Target, an AlpA family transcriptional regulator from Planctomycetota (possibly a single domain of it): MAETLSPLMIDASEAARLIGVSKATWARMDSAGKVPAPVRLSAGCIRWRFAELSAWCAVGCPSRVEWEAANEQGGPPR

Starting antibody Fv: VH: QVQLQQSGPELVRPGVSVKISCKGSGHTSTSIAAHWVRQSHVKSLEWIGVILLNMDFTNYNQRFKGKATMTVDKSSSTAYLELARLTSEDSAIYYCSRNNILTGGLLEYWGQGTTLTVSS VL: DIMLTQSPLSLPVSLGDQASISCRSSQGLVDSYGNTYLEWYLQKPGQSPKLLIYKASNRASGVPDRFSGSGSGTDFILKISRVEAEDLGVYYCFQTYDDQLTFGGGTKLEIK

Structure prediction before any mutation:
């Protein structure tokens, strides 16, 4: 039996699954600024920080603008 | 583990509305999205839509826009599906389902189903 | 909408047989990163559907290893290596690629 660990970075497929929406729905939410901004690890490799998505969910899923404003103090650079 | 309990069967006349409930219990913090799915007489599953429990977001199957309205009461972990202007074609079993953020696909937990019969 | 076509519609088997169920999508269900957006569900008689497979090939928790999913792009297969009585029911594929989520029409696994 393999242990399941939460990876530090997750792709769009796992982010959509985490929230419970389809790929296209996640993409629309991302482009509309309804979810935290992704990071680019390399060309063609876009990820979300699992800890960031978890914290974002815990405070009620604010818009990207609201999320980034709330995290200005001490938030990591993008 | 999340358990989903749906409201009981409905027998209604054409033209009225009905509101089906789906109450979550157990570890409800592990699910964020509530999905609605119906199963008609021909045993075809149809996705109706998704509503997020934690934010103001819905996405409807285009065929159910104007027919279905999804709402949630986050404090009781209850999702609702309202169906308007009912016809006999709306007679089906209606399921709620939720994701699990830890495992699985989009429809991990399922309610027991609510049978809706629209008779003339 | 993405159409999912399942075959066969009915699959009669003897207990212990291998079974294969096909799902064909009208368009690709894989993104540019290689992620596949197909799930399999079993609905046993009188019950709600139950998740078996997600991302085309990942077994959900508690699903026996006699179930395996494969395929990518537009063609997907669910295999049951040794059919048991508890496996009987209707199998549905489900795509999570598009914002209009759709099920296949179902494949009934039944005793011959």
């Amino acid at each position: 039996m393999a242990e399941t660990l939460s990876p530090l970075m997750i792709d769009a497929s796992e982010a959509a699954r985490l929230i419970g929406v389809s790929k296209a729905t996640w993409a629309r939410m991302d482009s509309a600024g309804k979810v935290p901004a992704p990071v680019r690890l390399s060309a063609g490799c876009i990820r979300w920080r699992f800890a960031e998505l978890s914290a974002w969910c815990a405070v009620g899923c604010p818009s990207r603008v609201e999320w980034e404003a709330a995290n200005e103090q001490g938030g990591p650079p993008r | 583990q999340v358990q989903l309990q749906q409201s009981g069967p409905e027998l209604v006349r054409p033209g009225v509305s009905v509101k089906i409930s789906c109450k979550g219990s157990g570890h409800t913090s592990t699910s964020i999205a509530a999905h609605w799915v119906r199963q008609s007489h021909v045993k075809s599953l149809e996705w109706i839509g998704v509503i997020l429990l934690n934010m103001d977001f819905t996405n409807y199957n285009q065929r159910f826009k104007g027919k279905a309205t999804m709402t949630v009461d986050k404090s009781s972990s209850t999702a609702y599906l309202e169906l308007a202007r009912l016809t006999s074609e709306d007679s089906a079993i209606y399921y709620c389902s939720r994701n699990n953020i830890l495992t699985g696909g989009l429809l991990e937990y399922w309610g027991q189903g609510t049978t809706l019969t629209v008779s003339s | 909408d993405i159409m999912l076509t399942q075959s066969p519609l009915s699959l009669p088997v003897s207990l212990g047989d291998q079974a294969s169920i096909s799902c064909r999508s009208s368009q690709g269900l894989v993104d540019s990163y290689g992620n596949t957006y197909l799930e399999w569900y079993l609905q046993k008689p009188g019950q709600s559907p139950k998740l078996l497979i997600y991302k085309a090939s990942n077994r959900a928790s508690g699903v026996p290893d006699r179930f395996s999913g494969s395929g990518s792009g537009t063609d997907f297969i669910l295999k049951i290596s040794r059919v048991e009585a508890e496996d009987l029911g209707v199998y549905y594929c489900f795509q999570t690629y598009d914002d209009q989520l759709t099920f296949g029409g179902g494949t009934k696994l039944e005793i011959k």

Binder residues carry the prefix H: (heavy chain) or L: (light chain) and are numbered sequentially along each chain; target residues have no prefix. All structures and binding outcomes described here were computed, not measured.

The site centred on a target loop, Gly20 to Ser22, and its flanking helices. The heavy chain covered Arg17 to Val21 and a largely nonpolar patch including Met29, Cys57 and Cys61. The light chain faced a more polar surface that included Asp11, Ser13, Glu14, Lys23 and Arg28.

## Variant 1: H:I32L

The first swap placed leucine in CDR-H1, where H:Ile32 had rested against Ile19 and Cys57. Once H:I32L was introduced, the predicted interaction with the target strengthened, and the swap was carried forward.

Leucine kept only the Ile19 contact, while L:Tyr33 gained a hydrogen bond to the Ile46 backbone. Moving the side-chain branch outward may have let the Fv settle differently, although the local contacts did not explain the gain.

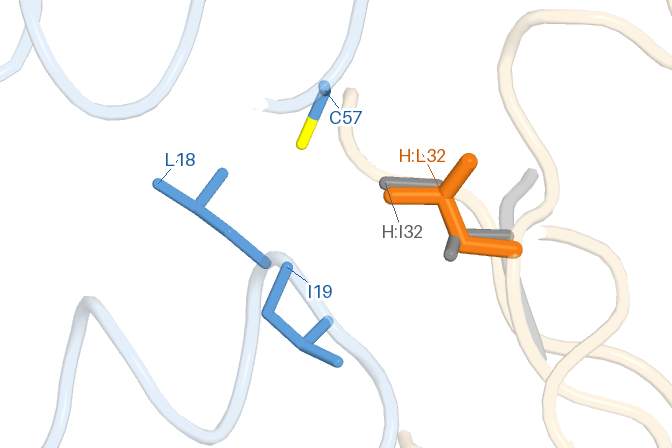
H:I32L near Leu18, Ile19 and Cys57, with the old side chain in gray, the new one in orange and target residues in blue. These views use one predicted model apiece and draw its polar contacts as dashes; the text counts only contacts that most of the models share.

## Variant 2: L:D99P

Proline replaced L:Asp99 in CDR-L3, which had formed a salt bridge with Arg28. In modelled binding, this variant fell far short of the best design so far and was dropped.

No reliable bound arrangement emerged. Proline carries no charge and restricts the backbone, so it may have both removed the attraction to Arg28 and distorted a loop that made backbone hydrogen bonds with Lys23 and Ala24.

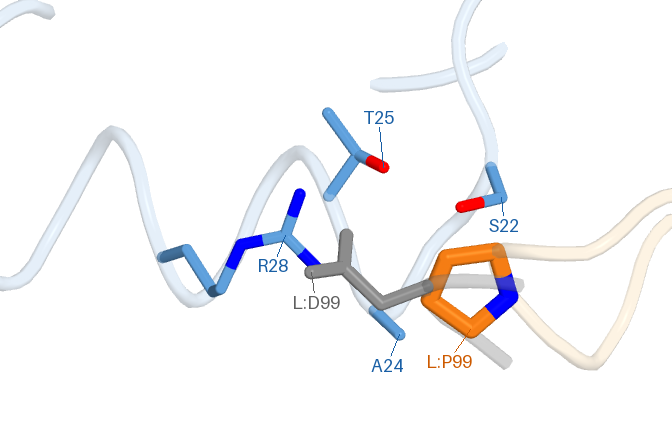
L:D99P with target residues Ser22, Ala24, Thr25 and Arg28.

## Variant 3: L:Y33D

Aspartate replaced L:Tyr33 in CDR-L1, which had lain against Arg47 and hydrogen-bonded to it and to the Gly44 and Ile46 backbones. In this variant, the predicted interaction was roughly preserved, and tyrosine stayed.

Both L:Asp33 and L:Asp31 formed salt bridges with Lys23. Among other shifts, L:Asn35 lost its contacts with Asp11 and Ser13, and H:Asn99 its bond to Leu18. The new charge pairs plausibly offset the losses.

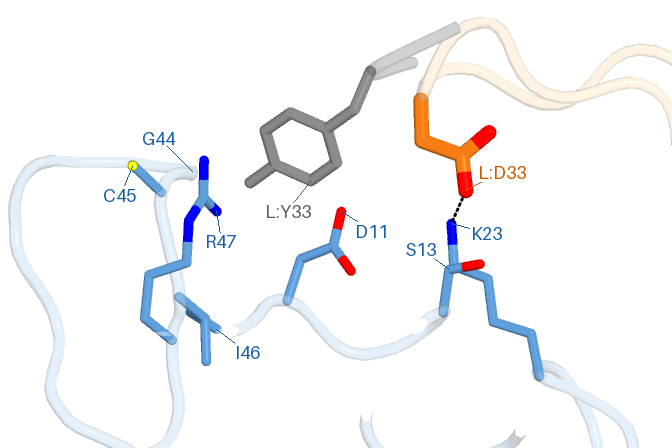
L:Y33D among target residues including Lys23, Gly44, Ile46 and Arg47.

## Variant 4: H:L106M

H:Leu106 in CDR-H3, seated on Gly20 and Val21, became methionine. Against the target, H:L106M made for a much worse predicted binder and was not kept.

Methionine touched the same two residues, and L:Tyr33 lost its bond to Ile46. These modest changes did not account for so large a drop, though the flexible, unbranched chain may have fitted the loop less snugly than leucine.

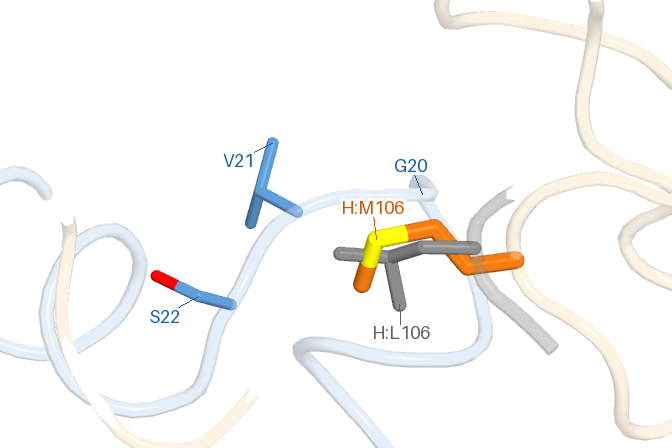
H:L106M beside Gly20, Val21 and Ser22 of the target.

## Variant 5: H:N54Y

Tyrosine replaced H:Asn54 in CDR-H2, which had contacted Cys61. Once H:N54Y was introduced, the computed interaction persisted essentially unaltered, and the swap was not adopted.

The ring only grazed Gly60 and Cys61. The position apparently had room for a large side chain, but the added surface found little to rest on.

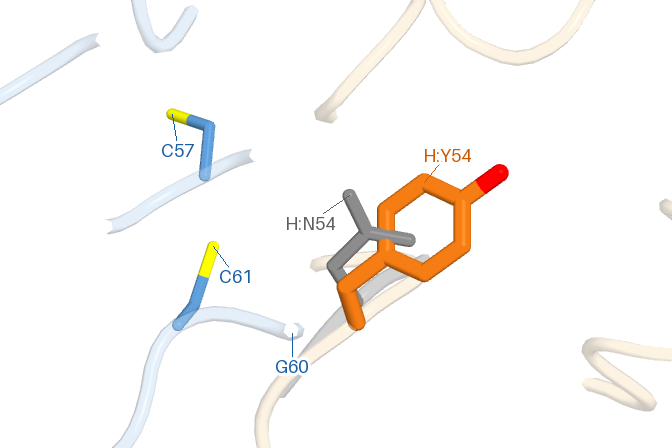
H:N54Y with target residues Cys57, Gly60 and Cys61.

## Variant 6: L:Y37D

L:Tyr37 in CDR-L1, which had leaned on Ser13 and Lys23, became aspartate. In predicted binding, the variant underperformed the best design so far and was set aside.

Aspartate made no lasting target contact. L:Tyr33 exchanged its bonds to Gly44 and Ile46 for contacts with Asp11, Ala12 and Lys23, and the H:Thr103 backbone lost its bond to Arg17. Removing the ring probably left a gap around which the interface rearranged.

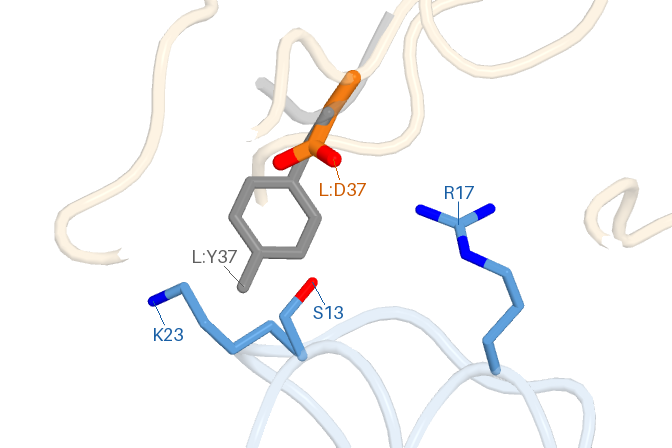
L:Y37D near Ser13, Arg17 and Lys23 of the target.

## Variant 7: L:Y37N

The same tyrosine, L:Tyr37, in contact with Ser13 and Lys23, was next changed to asparagine. In this variant, the modelled interaction was weakened, so tyrosine remained.

Asparagine only brushed Ser13 and Arg17. L:Tyr33 again shifted toward Asp11 and Ala12, and the losses included the salt bridge from L:Lys55 to Glu14. Because neutral and acidic replacements both fell short, the missing ring was a likelier cause than charge.

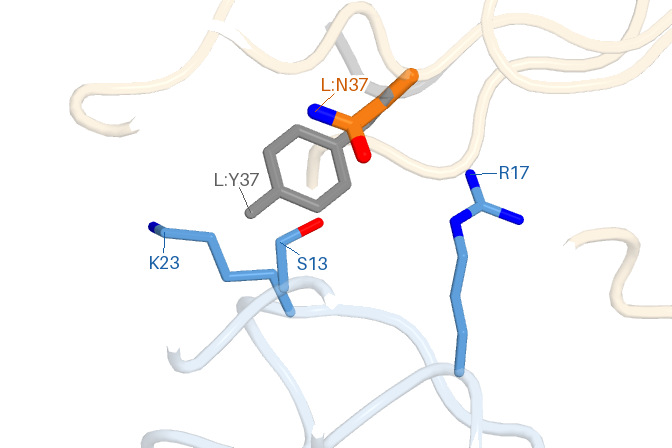
L:Y37N with target residues Ser13, Arg17 and Lys23.

## Variant 8: L:N35L

Leucine replaced L:Asn35 in CDR-L1, which had hydrogen-bonded to Asp11 and touched Ser13. The swap made for a far worse predicted binder and was discarded.

The Fv could not be placed on the target with confidence. Leucine is close to asparagine in size, but its side chain cannot hydrogen-bond, and it probably suited the charged surroundings of Asp11 poorly.

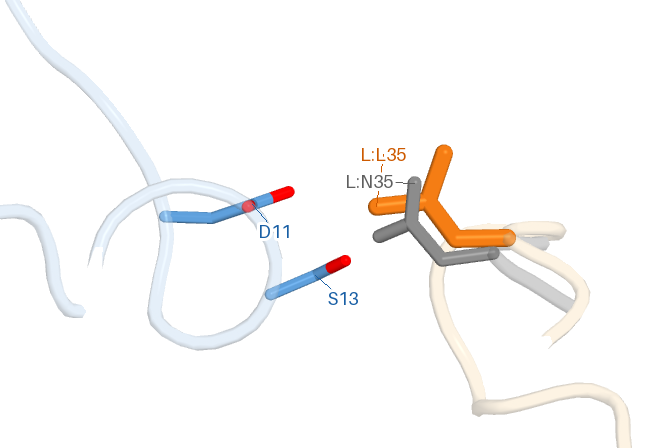
L:N35L beside Asp11 and Ser13 of the target.

## Variant 9: H:N99M

H:Asn99 in CDR-H3, which had bonded to the Leu18 backbone and lain against Gly20, became methionine. Once H:N99M was introduced, the predicted interaction weakened sharply, and asparagine was retained.

The modelled complex was too uncertain to assign contacts. Backbone carbonyls near the end of a helix often need an outside hydrogen-bond donor. Methionine offered none, and its length may also have crowded Gly20.

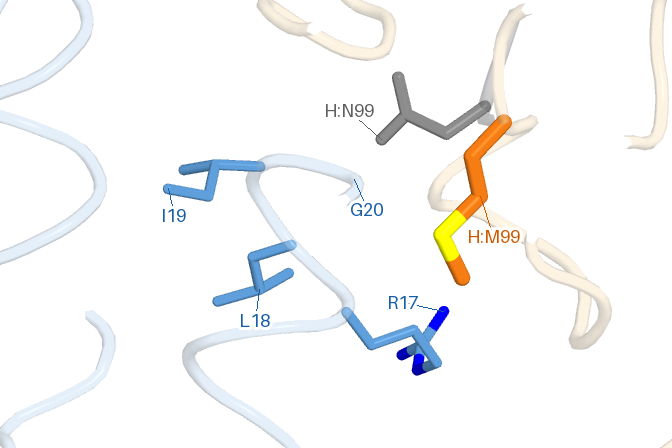
H:N99M with the target stretch from Arg17 to Gly20.

## Variant 10: H:L106F

Phenylalanine took the place of H:Leu106 over Gly20 and Val21. This variant's computed binding lagged far behind that of the best design so far, and it was rejected.

No dependable binding geometry was found. The ring may have been too bulky so close to the target backbone. Together with the methionine result, this suggested that the position depended on shape as well as nonpolar character.

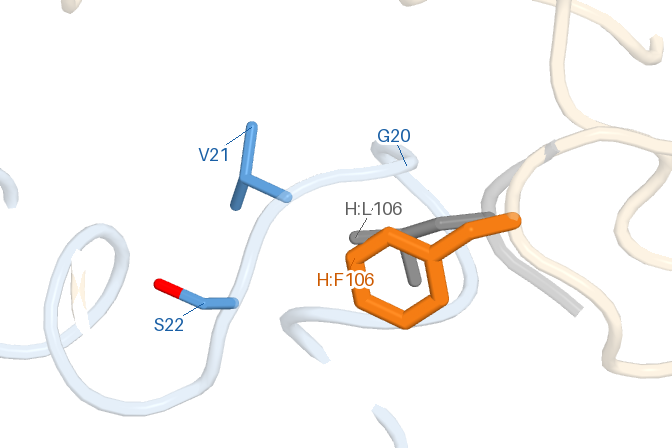
H:L106F near target residues Gly20, Val21 and Ser22.

## Variant 11: H:N54L

H:Asn54, the CDR-H2 residue touching Cys61, was changed to leucine. In this variant, the predicted interaction was strengthened, and H:N54L joined H:I32L in the best design so far.

Leucine also contacted Cys61, with no new partners. A nonpolar side chain probably matched this patch better than an amide, which is costly to strip of water. Tyrosine may have missed that benefit because its ring hardly engaged the surface.

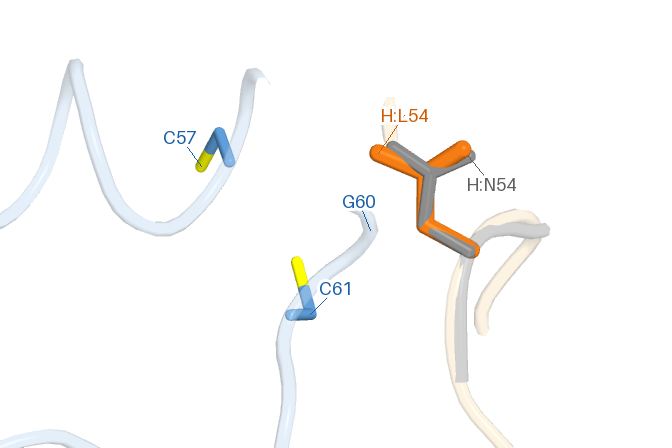
H:N54L beside Cys57, Gly60 and Cys61 of the target.

## Variant 12: L:D99E

Glutamate replaced L:Asp99 in CDR-L3, which at this stage touched Ala24 and paired with Arg28. Against the target, L:D99E made for a better predicted binder and was carried forward.

Glutamate kept both interactions and also packed against Thr25 and Arg28. H:Leu32 gained contact with Leu18 and H:Phe57 with Arg28, while hydrogen bonds from H:Asn59 to Arg28 and H:Thr103 to Arg17 disappeared. The extra methylene likely improved packing while preserving the charge that proline had lacked.

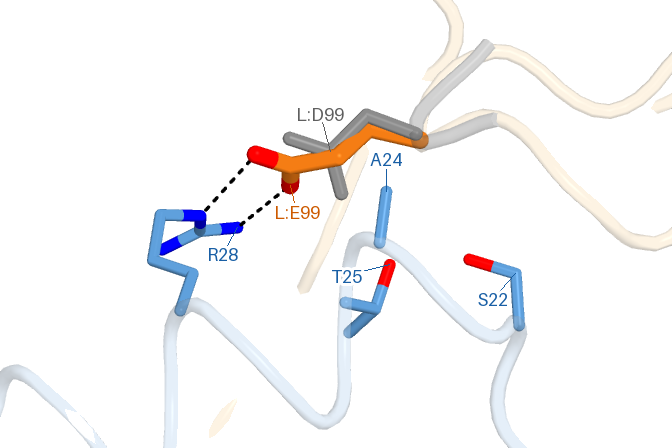
L:D99E near target residues Ser22, Ala24, Thr25 and Arg28.

## Variant 13: H:T103S

H:Thr103 in CDR-H3, by now only skimming Arg17, became serine. Once H:T103S was introduced, the modelled interaction stayed about the same, and threonine was kept.

Serine's contact with Arg17 was equally marginal, suggesting that the threonine methyl group contributed little.

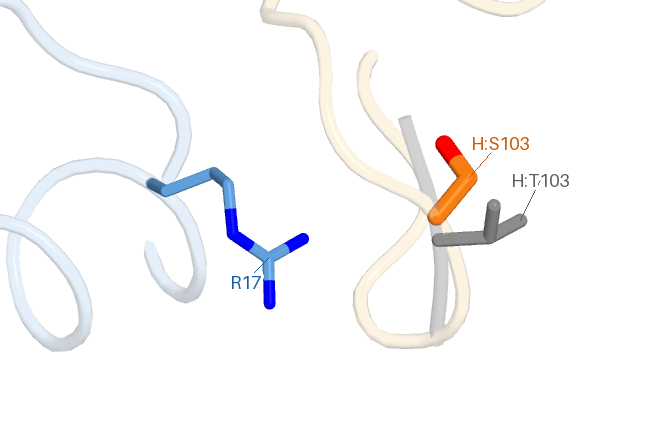
H:T103S with Arg17 of the target.

## Variant 14: H:L106M

Methionine again replaced H:Leu106 on Gly20 and Val21, this time with H:N54L and L:D99E present. In predicted binding, the variant underperformed the best design so far by a wide margin, and leucine stayed.

Methionine held Val21 but lost Gly20. H:Gly104 and L:Tyr54 parted from Arg17, and H:Leu32 from Leu18, although H:Ile101 bonded to Arg17 and L:Tyr37 to Ser13. A large penalty in both backgrounds supported a specific need for leucine's shape.

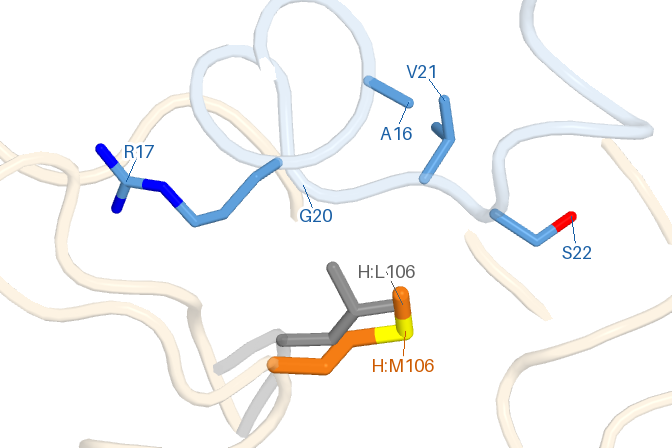
H:L106M with target residues Ala16, Arg17, Gly20, Val21 and Ser22.

## Variant 15: H:E108A

Alanine replaced H:Glu108, a CDR-H3 residue without persistent target contact. In this variant, the predicted interaction was largely preserved, and the swap was not taken up.

Alanine likewise stayed clear of the target. The contact of H:Leu32 with Leu18 and the backbone bond from H:Gly104 to Arg17 were lost, which suggested that neither was essential.

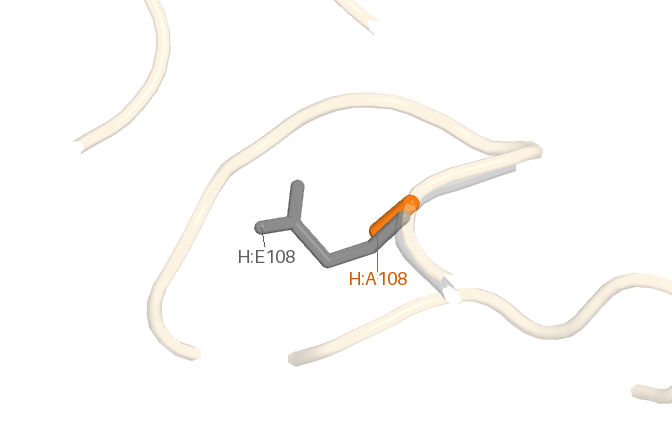
H:E108A, with no target residue near enough to be drawn.

## Variant 16: H:L32P

H:Leu32 in CDR-H1, resting on Leu18 and Ile19, became proline. The swap made for a worse predicted binder and was dropped.

Proline reached only Ile19. Since the Leu18 contact had been lost without evident cost in H:E108A, the likelier causes were proline's smaller nonpolar surface or its constraint on the loop.

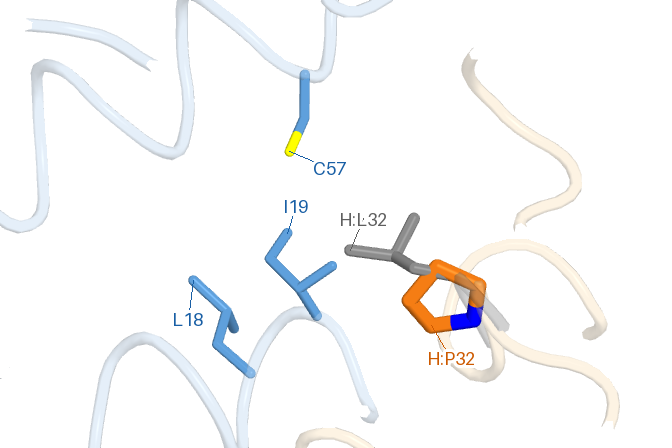
H:L32P near Leu18, Ile19 and Cys57 of the target.

## Final design and target preferences

The best design overall combined H:I32L/H:N54L/L:D99E. Its predicted binding was far better than that of the starting Fv, and its interface was modelled with confidence.

Final sequence: VH: QVQLQQSGPELVRPGVSVKISCKGSGHTSTSLAAHWVRQSHVKSLEWIGVILLLMDFTNYNQRFKGKATMTVDKSSSTAYLELARLTSEDSAIYYCSRNNILTGGLLEYWGQGTTLTVSS VL: DIMLTQSPLSLPVSLGDQASISCRSSQGLVDSYGNTYLEWYLQKPGQSPKLLIYKASNRASGVPDRFSGSGSGTDFILKISRVEAEDLGVYYCFQTYDEQLTFGGGTKLEIK

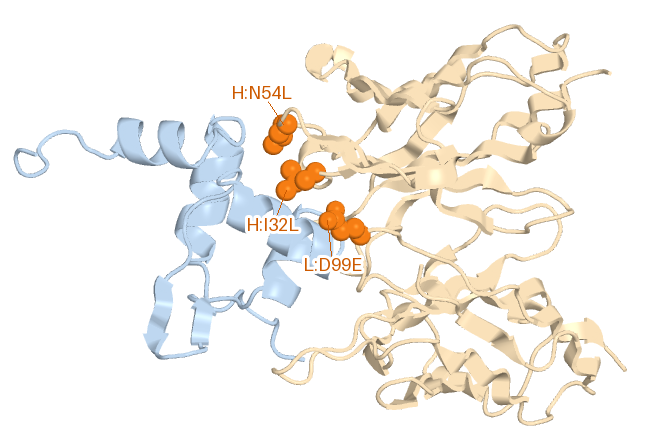
The whole final complex, with the target in pale blue, the binder in pale orange and the side chains changed by H:I32L/H:N54L/L:D99E as orange spheres.

At the centre of the site, the predictions favored a close fit to the target backbone, with H:Leu106 over Gly20 and Val21 and the amide of H:Asn99 bonded to Leu18. On the adjoining nonpolar surface, they favored leucine at H:32, against Leu18 and Ile19, and at H:54, against Cys57 and Cys61. H:Leu52, H:Met55 and H:Phe57 covered Met29, and H:His35 bonded to Gly20, but these positions were not varied.

On the polar side, the predictions favored a hydrogen-bonding amide at L:35 for Asp11 and Ser13, a tyrosine ring at L:37 against Ser13 and Lys23, and an acid at L:99 for Arg28, preferably glutamate. L:33, H:103 and H:108 each tolerated the one swap tried. The changes to avoid, by these predictions, were methionine or phenylalanine at H:106, nonpolar replacements for H:Asn99 or L:Asn35, short polar side chains at L:37, and proline at H:32 or L:99.